# Shaping an antibody Fv against a HigA family antitoxin

The target is a HigA family addiction module antitoxin from an unclassified Caballeronia, possibly a single domain of it: MQTHPARTPGTALKDLLEKNQLKQSEAAKKLEISEALLSLMIKDKARITTDMAVKIERVIGGSADQLVYPQLVADLAKAREAA

The starting antibody Fv: VH: DVQLQESGPSLVKPSQTLSLTCSVTGDTGLYSYWSWIRKFPGNRLEYMGYVFYVGITFYNPSLKSRISITRDTSKNQYYLDLNSVTTEDTATYYCANNDFDYWGQGTLVTVSA VL: DIVLTQSPATLSVTPGNSVSLSCRASQSVDDDLHWYQQKSHESPRLLIKYAHILQSGIPSRFSGSGSGTDFTLSINSVETEDFGMYFCQQTVTLPWTFGGGTKLEIK

Backbone model:
Amino acid sequence: MQTHPARTPGTALKDLLEKNQLKQSEAAKKLEISEALLSLMIKDKARITTDMAVKIERVIGGSADQLVYPQLVADLAKAREAA
Amino acid sequence: DVQLQESGPSLVKPSQTLSLTCSVTGDTGLYSYWSWIRKFPGNRLEYMGYVFYVGITFYNPSLKSRISITRDTSKNQYYLDLNSVTTEDTATYYCANNDFDYWGQGTLVTVSA
Amino acid sequence: DIVLTQSPATLSVTPGNSVSLSCRASQSVDDDLHWYQQKSHESPRLLIKYAHILQSGIPSRFSGSGSGTDFTLSINSVETEDFGMYFCQQTVTLPWTFGGGTKLEIK
């Protein structure tokens, strides 16, 4: 498996909600976060923290690793380019 | 919403480099990446490769060292270079976002002597 | 590379009838199989993600099923705007690959 994700963290989260037939409002309520924050995460505008990724996995399903690992890969690439 | 548009020459001679630009407008994310796909005569689609906003790339091994995908993030433009083209590279070239739910309109490139 | 084999190559149907399009993978792609429609002079349009997730704006007469190596796109009561090419795509292993397509045409 390549180290780069097939989809972005936001896309993976969006697909997870669709697979579970959850509206963003319902998912935000289950996760105890604002709909605004959930929307930003889905759009790849806000990071999904490791704590949040585990919460998503526990409450809704999917894999926390699939959300966090792509972020780390991209962050390292960005940091290396800036150096 | 994201909008993509391909641009570049429609006719390229064999042995030259095919160079195309994907211009992106609209809302993009921290982890976006941009793909190049081509459709040959006869309706065969080939995934060519991608570039992340931050510069990480993947190239289809079938294109070996002929392909280069680069970017200028200040212009939100992503570039495809395909070296040493032959008539077999005649195709419609598309760029697409990471989810493949937004595609450019496509640009036909004919490679002809 | 993972080979996706679509059948039939051409499918002729009278509007109102239902059809099923097949996509078979040379090895398991789990549920990372996606379906596209492409009409003449248009870009591909994503219909179904991950074998069965219908995309926003796509009519409910489209549905997808399958996992692993055998996948089906179904269209209930085909309409005249449905004619065109249909492609499957896998995204489990790079390079991503597409099937050879099925042309859906009026009988």

The site combines the target's N-terminal loop (T3 to T8), a charged helix carrying K14, D15, E18 and K19, the loop around D44 and K45, and a helical stretch from P70 to E81. All structures and binding outcomes here are computational predictions, not measurements.

Numbering runs sequentially along each chain. Binder residues are marked VH or VL, and unmarked residues are the target's. Each step modifies the current lead, the best design so far, and is compared with it.

## Around the VH loops

Q: What happens with L to S at VH position 30 and N to D at VH position 98?

A: Predicted binding is weaker, so the starting design stays. VH L30, in CDR-H1, lies against D44 and K45 and forms a backbone hydrogen bond with D44, while VH N98, in CDR-H3, touches T8. The variant has no reliable pose, and neither swap can be singled out.

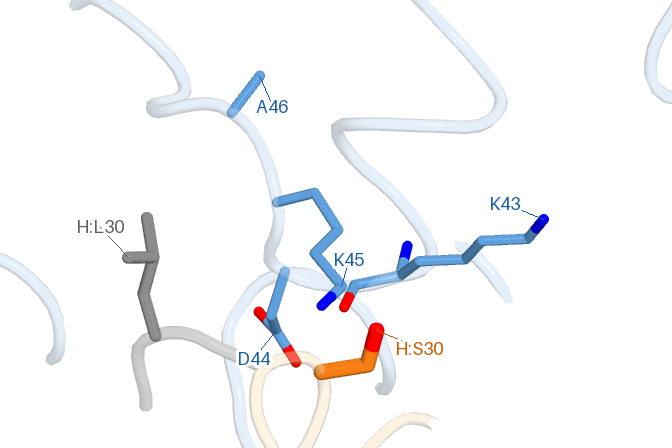
L to S at VH position 30, overlaid on the earlier pose near K43 to A46, with the old side chain gray, the new one orange and target residues blue. Throughout, dashed lines are the polar contacts of just the one model drawn; only those that persist from model to model count as bonds in the text.

Q: How does V to A at VH position 54 fare?

A: Predicted binding is stronger, and this becomes the lead. In CDR-H2, valine rests on A77 and K78, whereas alanine meets V73 and A74. The smaller side chain may let the loop settle differently against the helix. VH Y33 also moves its hydrogen bond from the A6 backbone to H4.

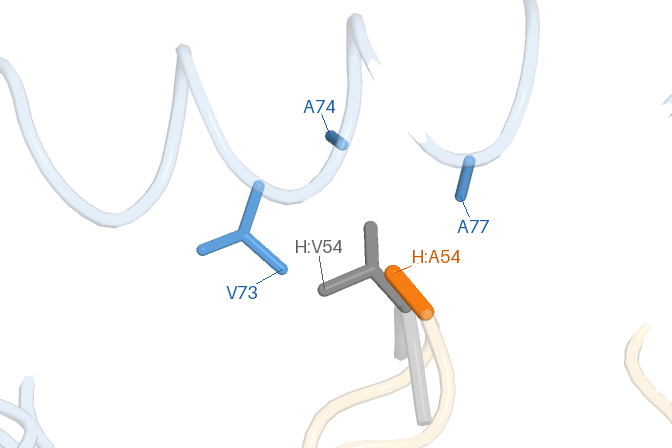
V to A at VH position 54 near V73, A74 and A77, with the old binder overlaid on the new pose.

Q: What about N to E at VH position 98?

A: The swap is dropped, with much weaker predicted binding. The lead's asparagine hydrogen-bonds to the A6 backbone, and the variant finds no dependable pose. Glutamate is longer, charged and unable to donate that bond, which may explain the loss.

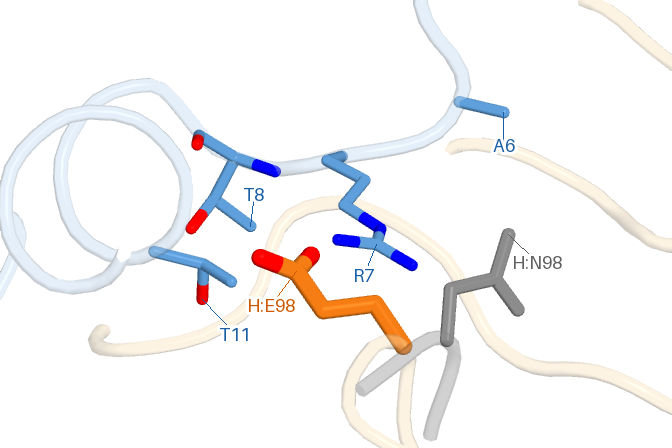
N to E at VH position 98, overlaid on the earlier pose near A6, R7, T8 and T11.

Q: What follows from I to V at VH position 56 with T to S at VL position 91?

A: Predicted binding is stronger, and both carry forward. VH I56 sits on H4 and V73, which valine only grazes. VL T91, in CDR-L3, hydrogen-bonds to R7, but serine makes no lasting contact. Elsewhere, VH D99 loses a salt bridge to K14, and VL K49 no longer crowds that like charge. The contacts do not clearly explain the gain.

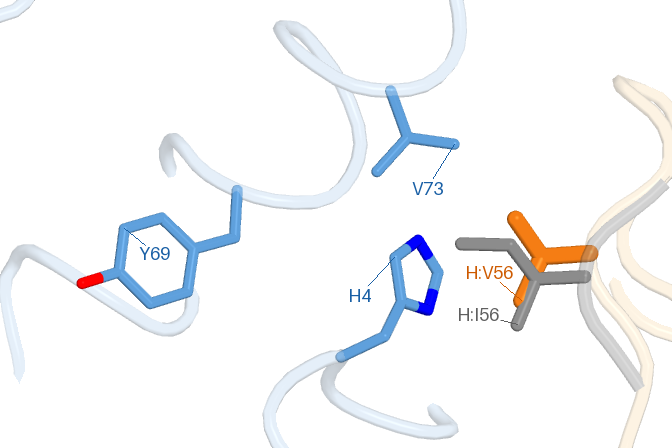
I to V at VH position 56 beside H4, Y69 and V73.

Q: How does D to S at VH position 99 compare?

A: It takes the lead with stronger predicted binding. This CDR-H3 aspartate hydrogen-bonds to T11 but sits near the negative D15. Serine only brushes T11, so relief from repulsion plausibly outweighs the lost bond. VH Y31 also gains a hydrogen bond to R47.

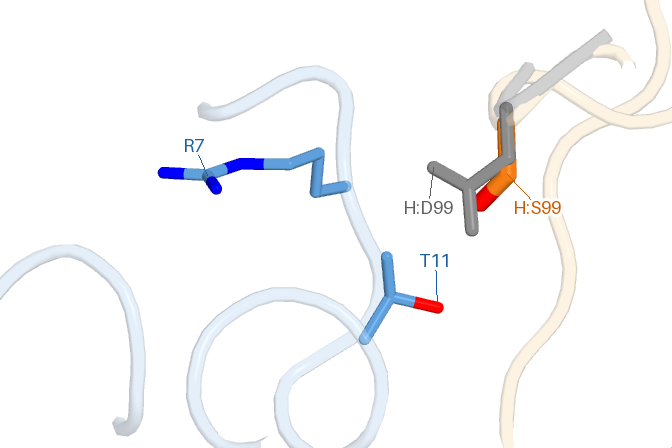
D to S at VH position 99 beside R7 and T11.

## The aromatic residues facing H4 and A74

Q: What comes of F to N at VH position 52, I to L at VL position 53 and W to L at VL position 96?

A: Predicted binding is far weaker, and none is kept. VH F52 spans H4, P70, V73 and A74, a largely nonpolar patch that asparagine fails to hold. VL L53 retains the contacts with E18 and K19, while VL position 96 trades A6 for P5. The pose moves, and the swaps cannot be judged separately.

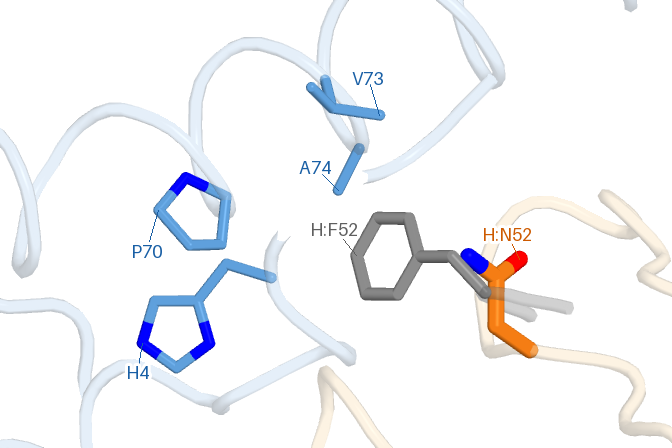
F to N at VH position 52 near H4, P70, V73 and A74.

Q: And F to A at VH position 52 alone?

A: The lead stays, as predicted binding is much weaker. Alanine makes no stable contact with the patch the ring covers. VH Y50 picks up H4, but this apparently cannot replace the lost hydrophobic packing.

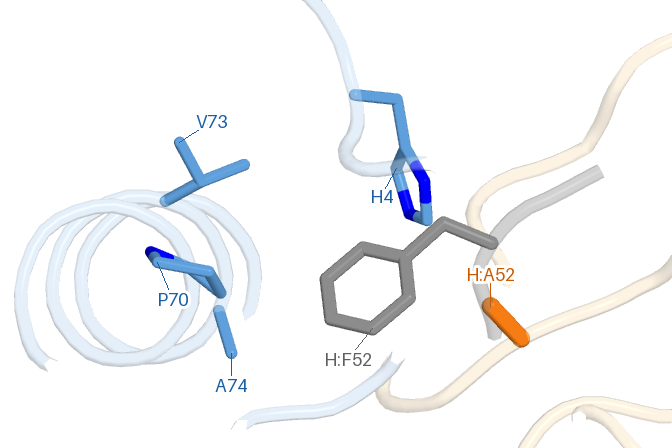
F to A at VH position 52 near H4, P70, V73 and A74.

Q: What is the effect of Y to S at VH position 33, A to S at VH position 54 and Y to F at VL position 50?

A: This set is dropped for far weaker predicted binding. VH Y33 hydrogen-bonds to H4 and lies along A6, R7 and T8, a loop serine scarcely reaches. VH S54 still meets A74 and adds V73. VL F50 stays against D15 and K19 but lacks the hydroxyl that bonds to R7 and D15. Either tyrosine's loss could contribute.

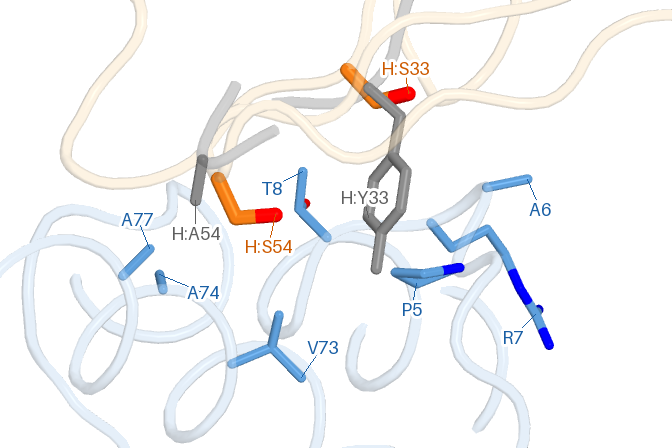
Y to S at VH position 33 and A to S at VH position 54, near P5 to T8, V73, A74 and A77.

Q: How do Y to E at VH position 31 and F to M at VH position 52 perform?

A: Together they make predicted binding much weaker and are discarded. VH Y31 contacts T8, P9, D44, Q71 and A74 and hydrogen-bonds to R47. With that ring and VH F52 both replaced, no trustworthy pose emerges, perhaps because flexible side chains cover these surfaces poorly.

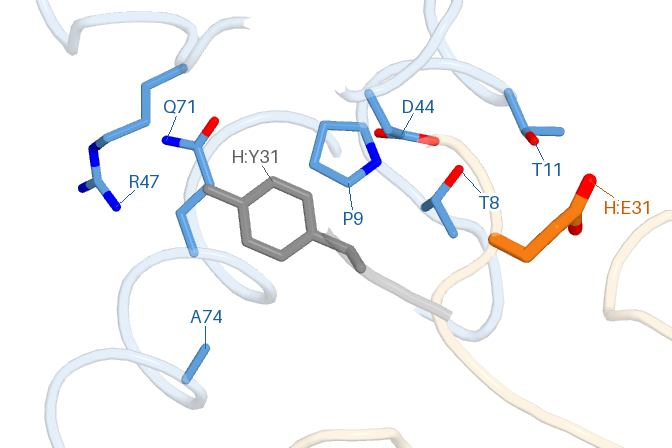
Y to E at VH position 31, overlaid on the earlier pose near T8, P9, D44, R47, Q71 and A74.

Q: What does F to W at VH position 52 do?

A: Predicted binding is far weaker, leaving the lead unchanged. Tryptophan keeps V73 and A74 and reaches P5, but gives up H4 and P70. VH Y33 also loses its bond to H4. The larger ring seems to fit poorly among these neighbours.

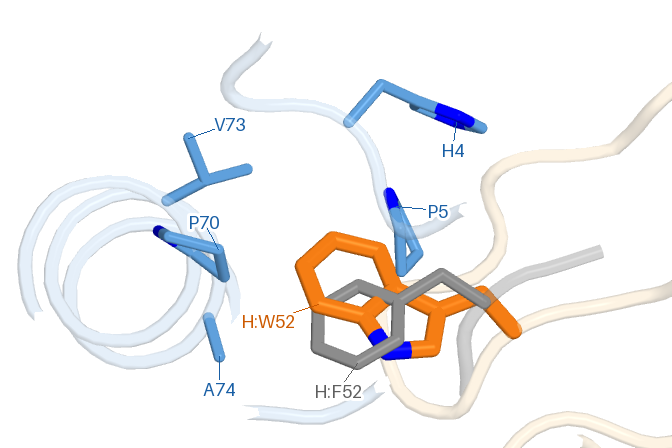
F to W at VH position 52 beside H4, P5, P70, V73 and A74.

## CDR-H1 and CDR-H3 around T8 and T11

Q: What results from Y to R at VH position 31 with N to E at VH position 98?

A: Neither is kept, since predicted binding is much weaker. Arginine gives up the tyrosine's broad contacts and lands near the positive K78. VH E98 bonds to T11 and the T8 backbone in place of A6, but the pose changes, breaking the VH D27 salt bridge to K45 and the VH L30 bond to D44. Since this glutamate also fares badly alone, arginine cannot take all the blame.

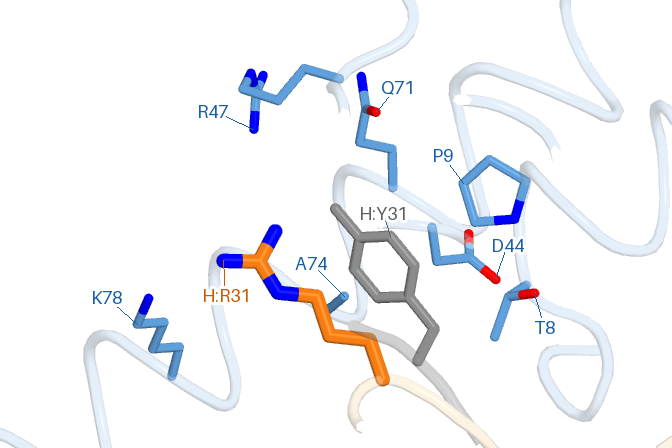
Y to R at VH position 31 near T8, P9, D44, R47, Q71, A74 and K78.

Q: What happens with S to P at VH position 99?

A: Far weaker predicted binding rules it out. Proline makes fuller contact with T11 than serine, yet VH F52 loses H4 and VL D32 loses its salt bridge to K19. Proline's rigid backbone may strain CDR-H3 and disturb contacts farther away.

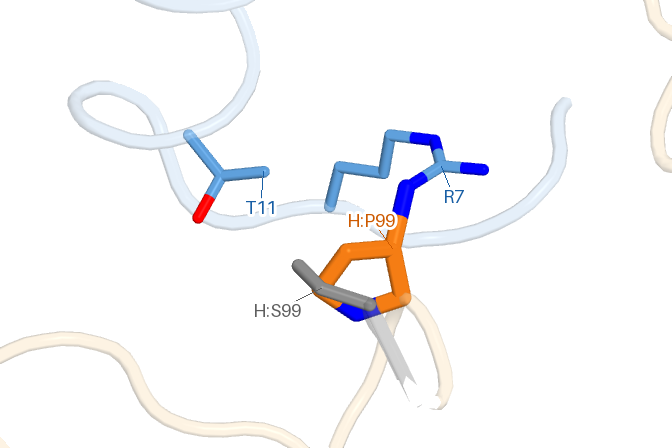
S to P at VH position 99 beside R7 and T11.

Q: How does Y to G at VH position 33 turn out?

A: Predicted binding is much weaker, and tyrosine stays. Glycine has no side chain to engage H4, A6, R7 or T8. The binder repositions, and VH F52 loses H4 and A74, suggesting that the tyrosine also steadies its neighbours.

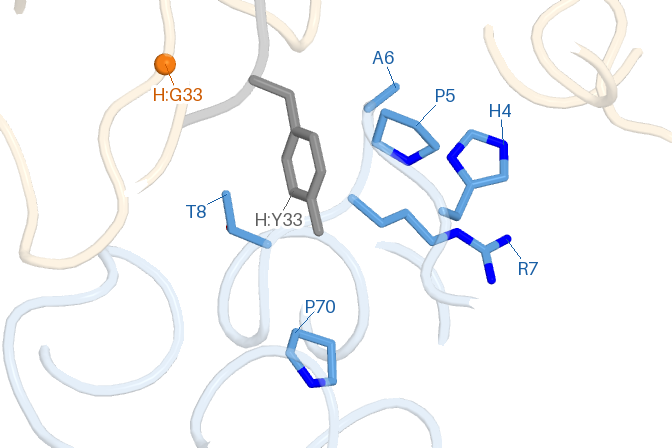
Y to G at VH position 33 near H4 to T8 and P70.

## VL and the charged helix

Q: What does I to K at VL position 53 bring?

A: It brings weaker predicted binding and is dropped. This CDR-L2 isoleucine lies against E18 and K19, whereas lysine touches only E18, without a salt bridge. A nonpolar group probably suits the carbon stems of those side chains better than a positive charge near K19.

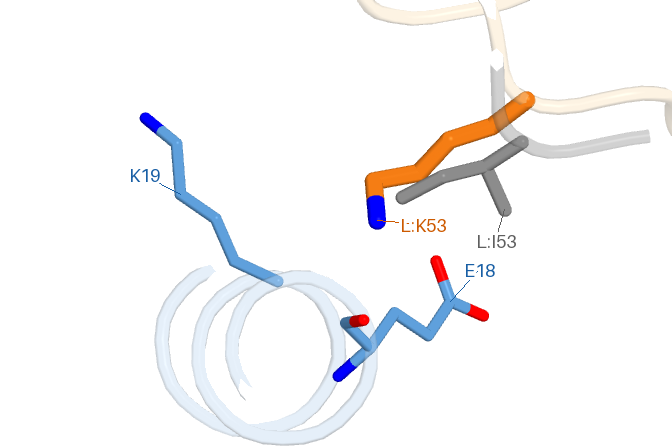
I to K at VL position 53 beside E18 and K19.

Q: And Y to E at VL position 50?

A: The lead holds, with the variant's predicted binding far weaker. Tyrosine hydrogen-bonds to R7 and D15 and rests against D15 and K19. Glutamate loses these contacts and sits near the negative E18 in an altered pose. Lost packing and repulsion probably both matter.

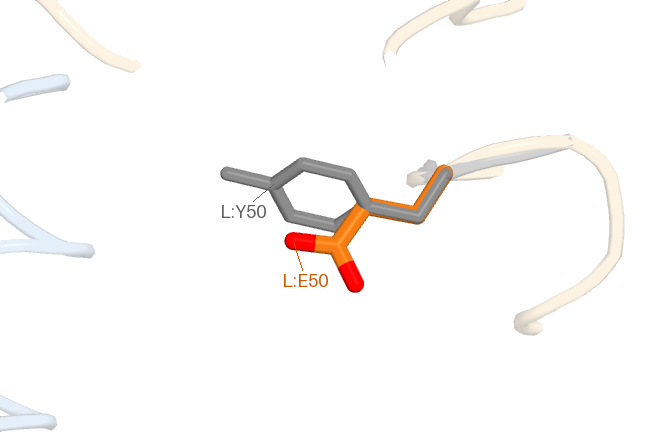
Y to E at VL position 50, with the old binder overlaid on the new pose and no target residue near enough to show.

Q: What about D to K at VL position 32?

A: Predicted binding is much weaker, so aspartate remains. It forms a salt bridge from CDR-L1 to K19, while lysine finds no steady partner. Reversing the charge likely costs that attraction, and some VH contacts with H4, A6 and P70 go too.

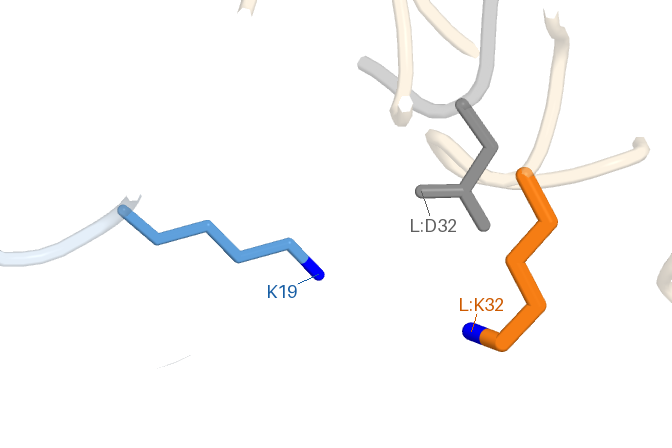
D to K at VL position 32 near K19.

## CDR-H2 and the edge of CDR-H1

Q: What comes of F to W at position 52, Y to N at position 53 and F to L at position 58, all in VH?

A: Predicted binding is stronger, and all three enter the lead. Tryptophan covers P5, T8, P9 and A74, leaving phenylalanine's contacts with H4, P70 and V73. VH position 53 lets go of A74, while VH L58 reaches H4, which VH F58 does not hold. VH Y31 gains hydrogen bonds to D75 and the D44 backbone. Tryptophan alone fares badly, so the smaller neighbours may give it room, though their roles are not isolated.

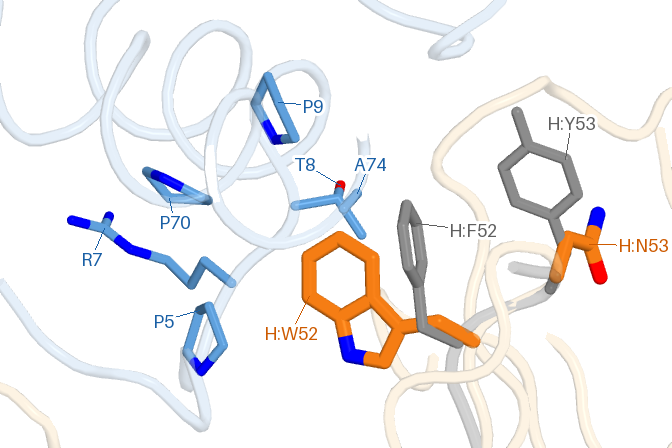
F to W at VH position 52 and Y to N at VH position 53 near P5, R7, T8, P9, P70 and A74, with the old binder overlaid on the new pose.

Q: How does D to S at VH position 27 compare?

A: Predicted binding is essentially unchanged, and the lead keeps aspartate. Salt bridges to K43 and K45 give way to a hydrogen bond with K45. These charge pairs may add little, as is common at a solvent-exposed edge.

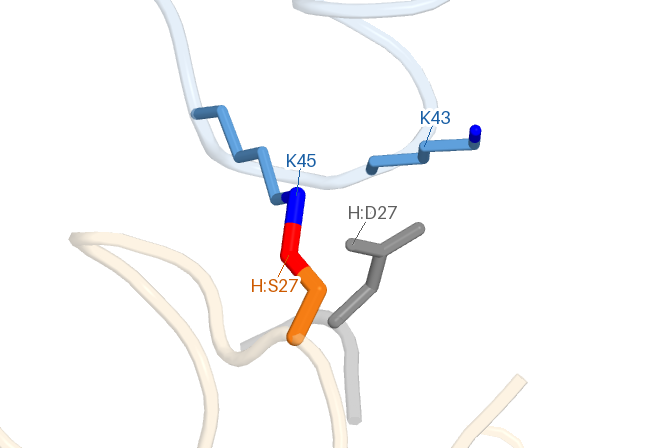
D to S at VH position 27 beside K43 and K45.

## What this target wants

The best design overall has far stronger predicted binding than the start and a confidently modelled interface. It carries VH W52, N53, A54, V56, L58 and S99, plus VL S91.

Its sequence is: VH: DVQLQESGPSLVKPSQTLSLTCSVTGDTGLYSYWSWIRKFPGNRLEYMGYVWNAGVTLYNPSLKSRISITRDTSKNQYYLDLNSVTTEDTATYYCANNSFDYWGQGTLVTVSA VL: DIVLTQSPATLSVTPGNSVSLSCRASQSVDDDLHWYQQKSHESPRLLIKYAHILQSGIPSRFSGSGSGTDFTLSINSVETEDFGMYFCQQSVTLPWTFGGGTKLEIK

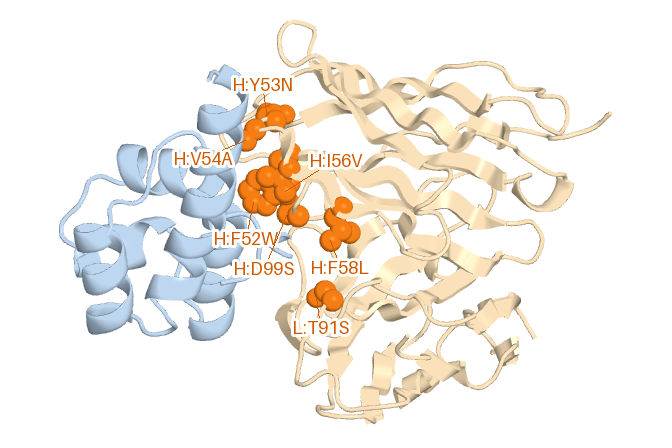
The whole final complex, with the target pale blue, the binder pale orange and side chains that differ from the start as orange spheres.

The predictions favor an aromatic core: VH Y33 along A6 to T8, VH Y31 between P9, the D44 loop and D75, and a ring at VH position 52 against A74. Tryptophan is favored there only in the company of VH N53 and L58. Nearby, they prefer small alanine at VH position 54, neutral asparagine at VH position 98, and serine over aspartate or proline at VH position 99.

On the charged helix, they favor VL Y50 bonding to R7 and D15, nonpolar VL I53 against E18 and K19, and acidic CDR-L1 residues facing K19. The charge at VH position 27 appears optional. They disfavor stripping the core rings, placing acids near D15 or E18, and placing lysine near K19.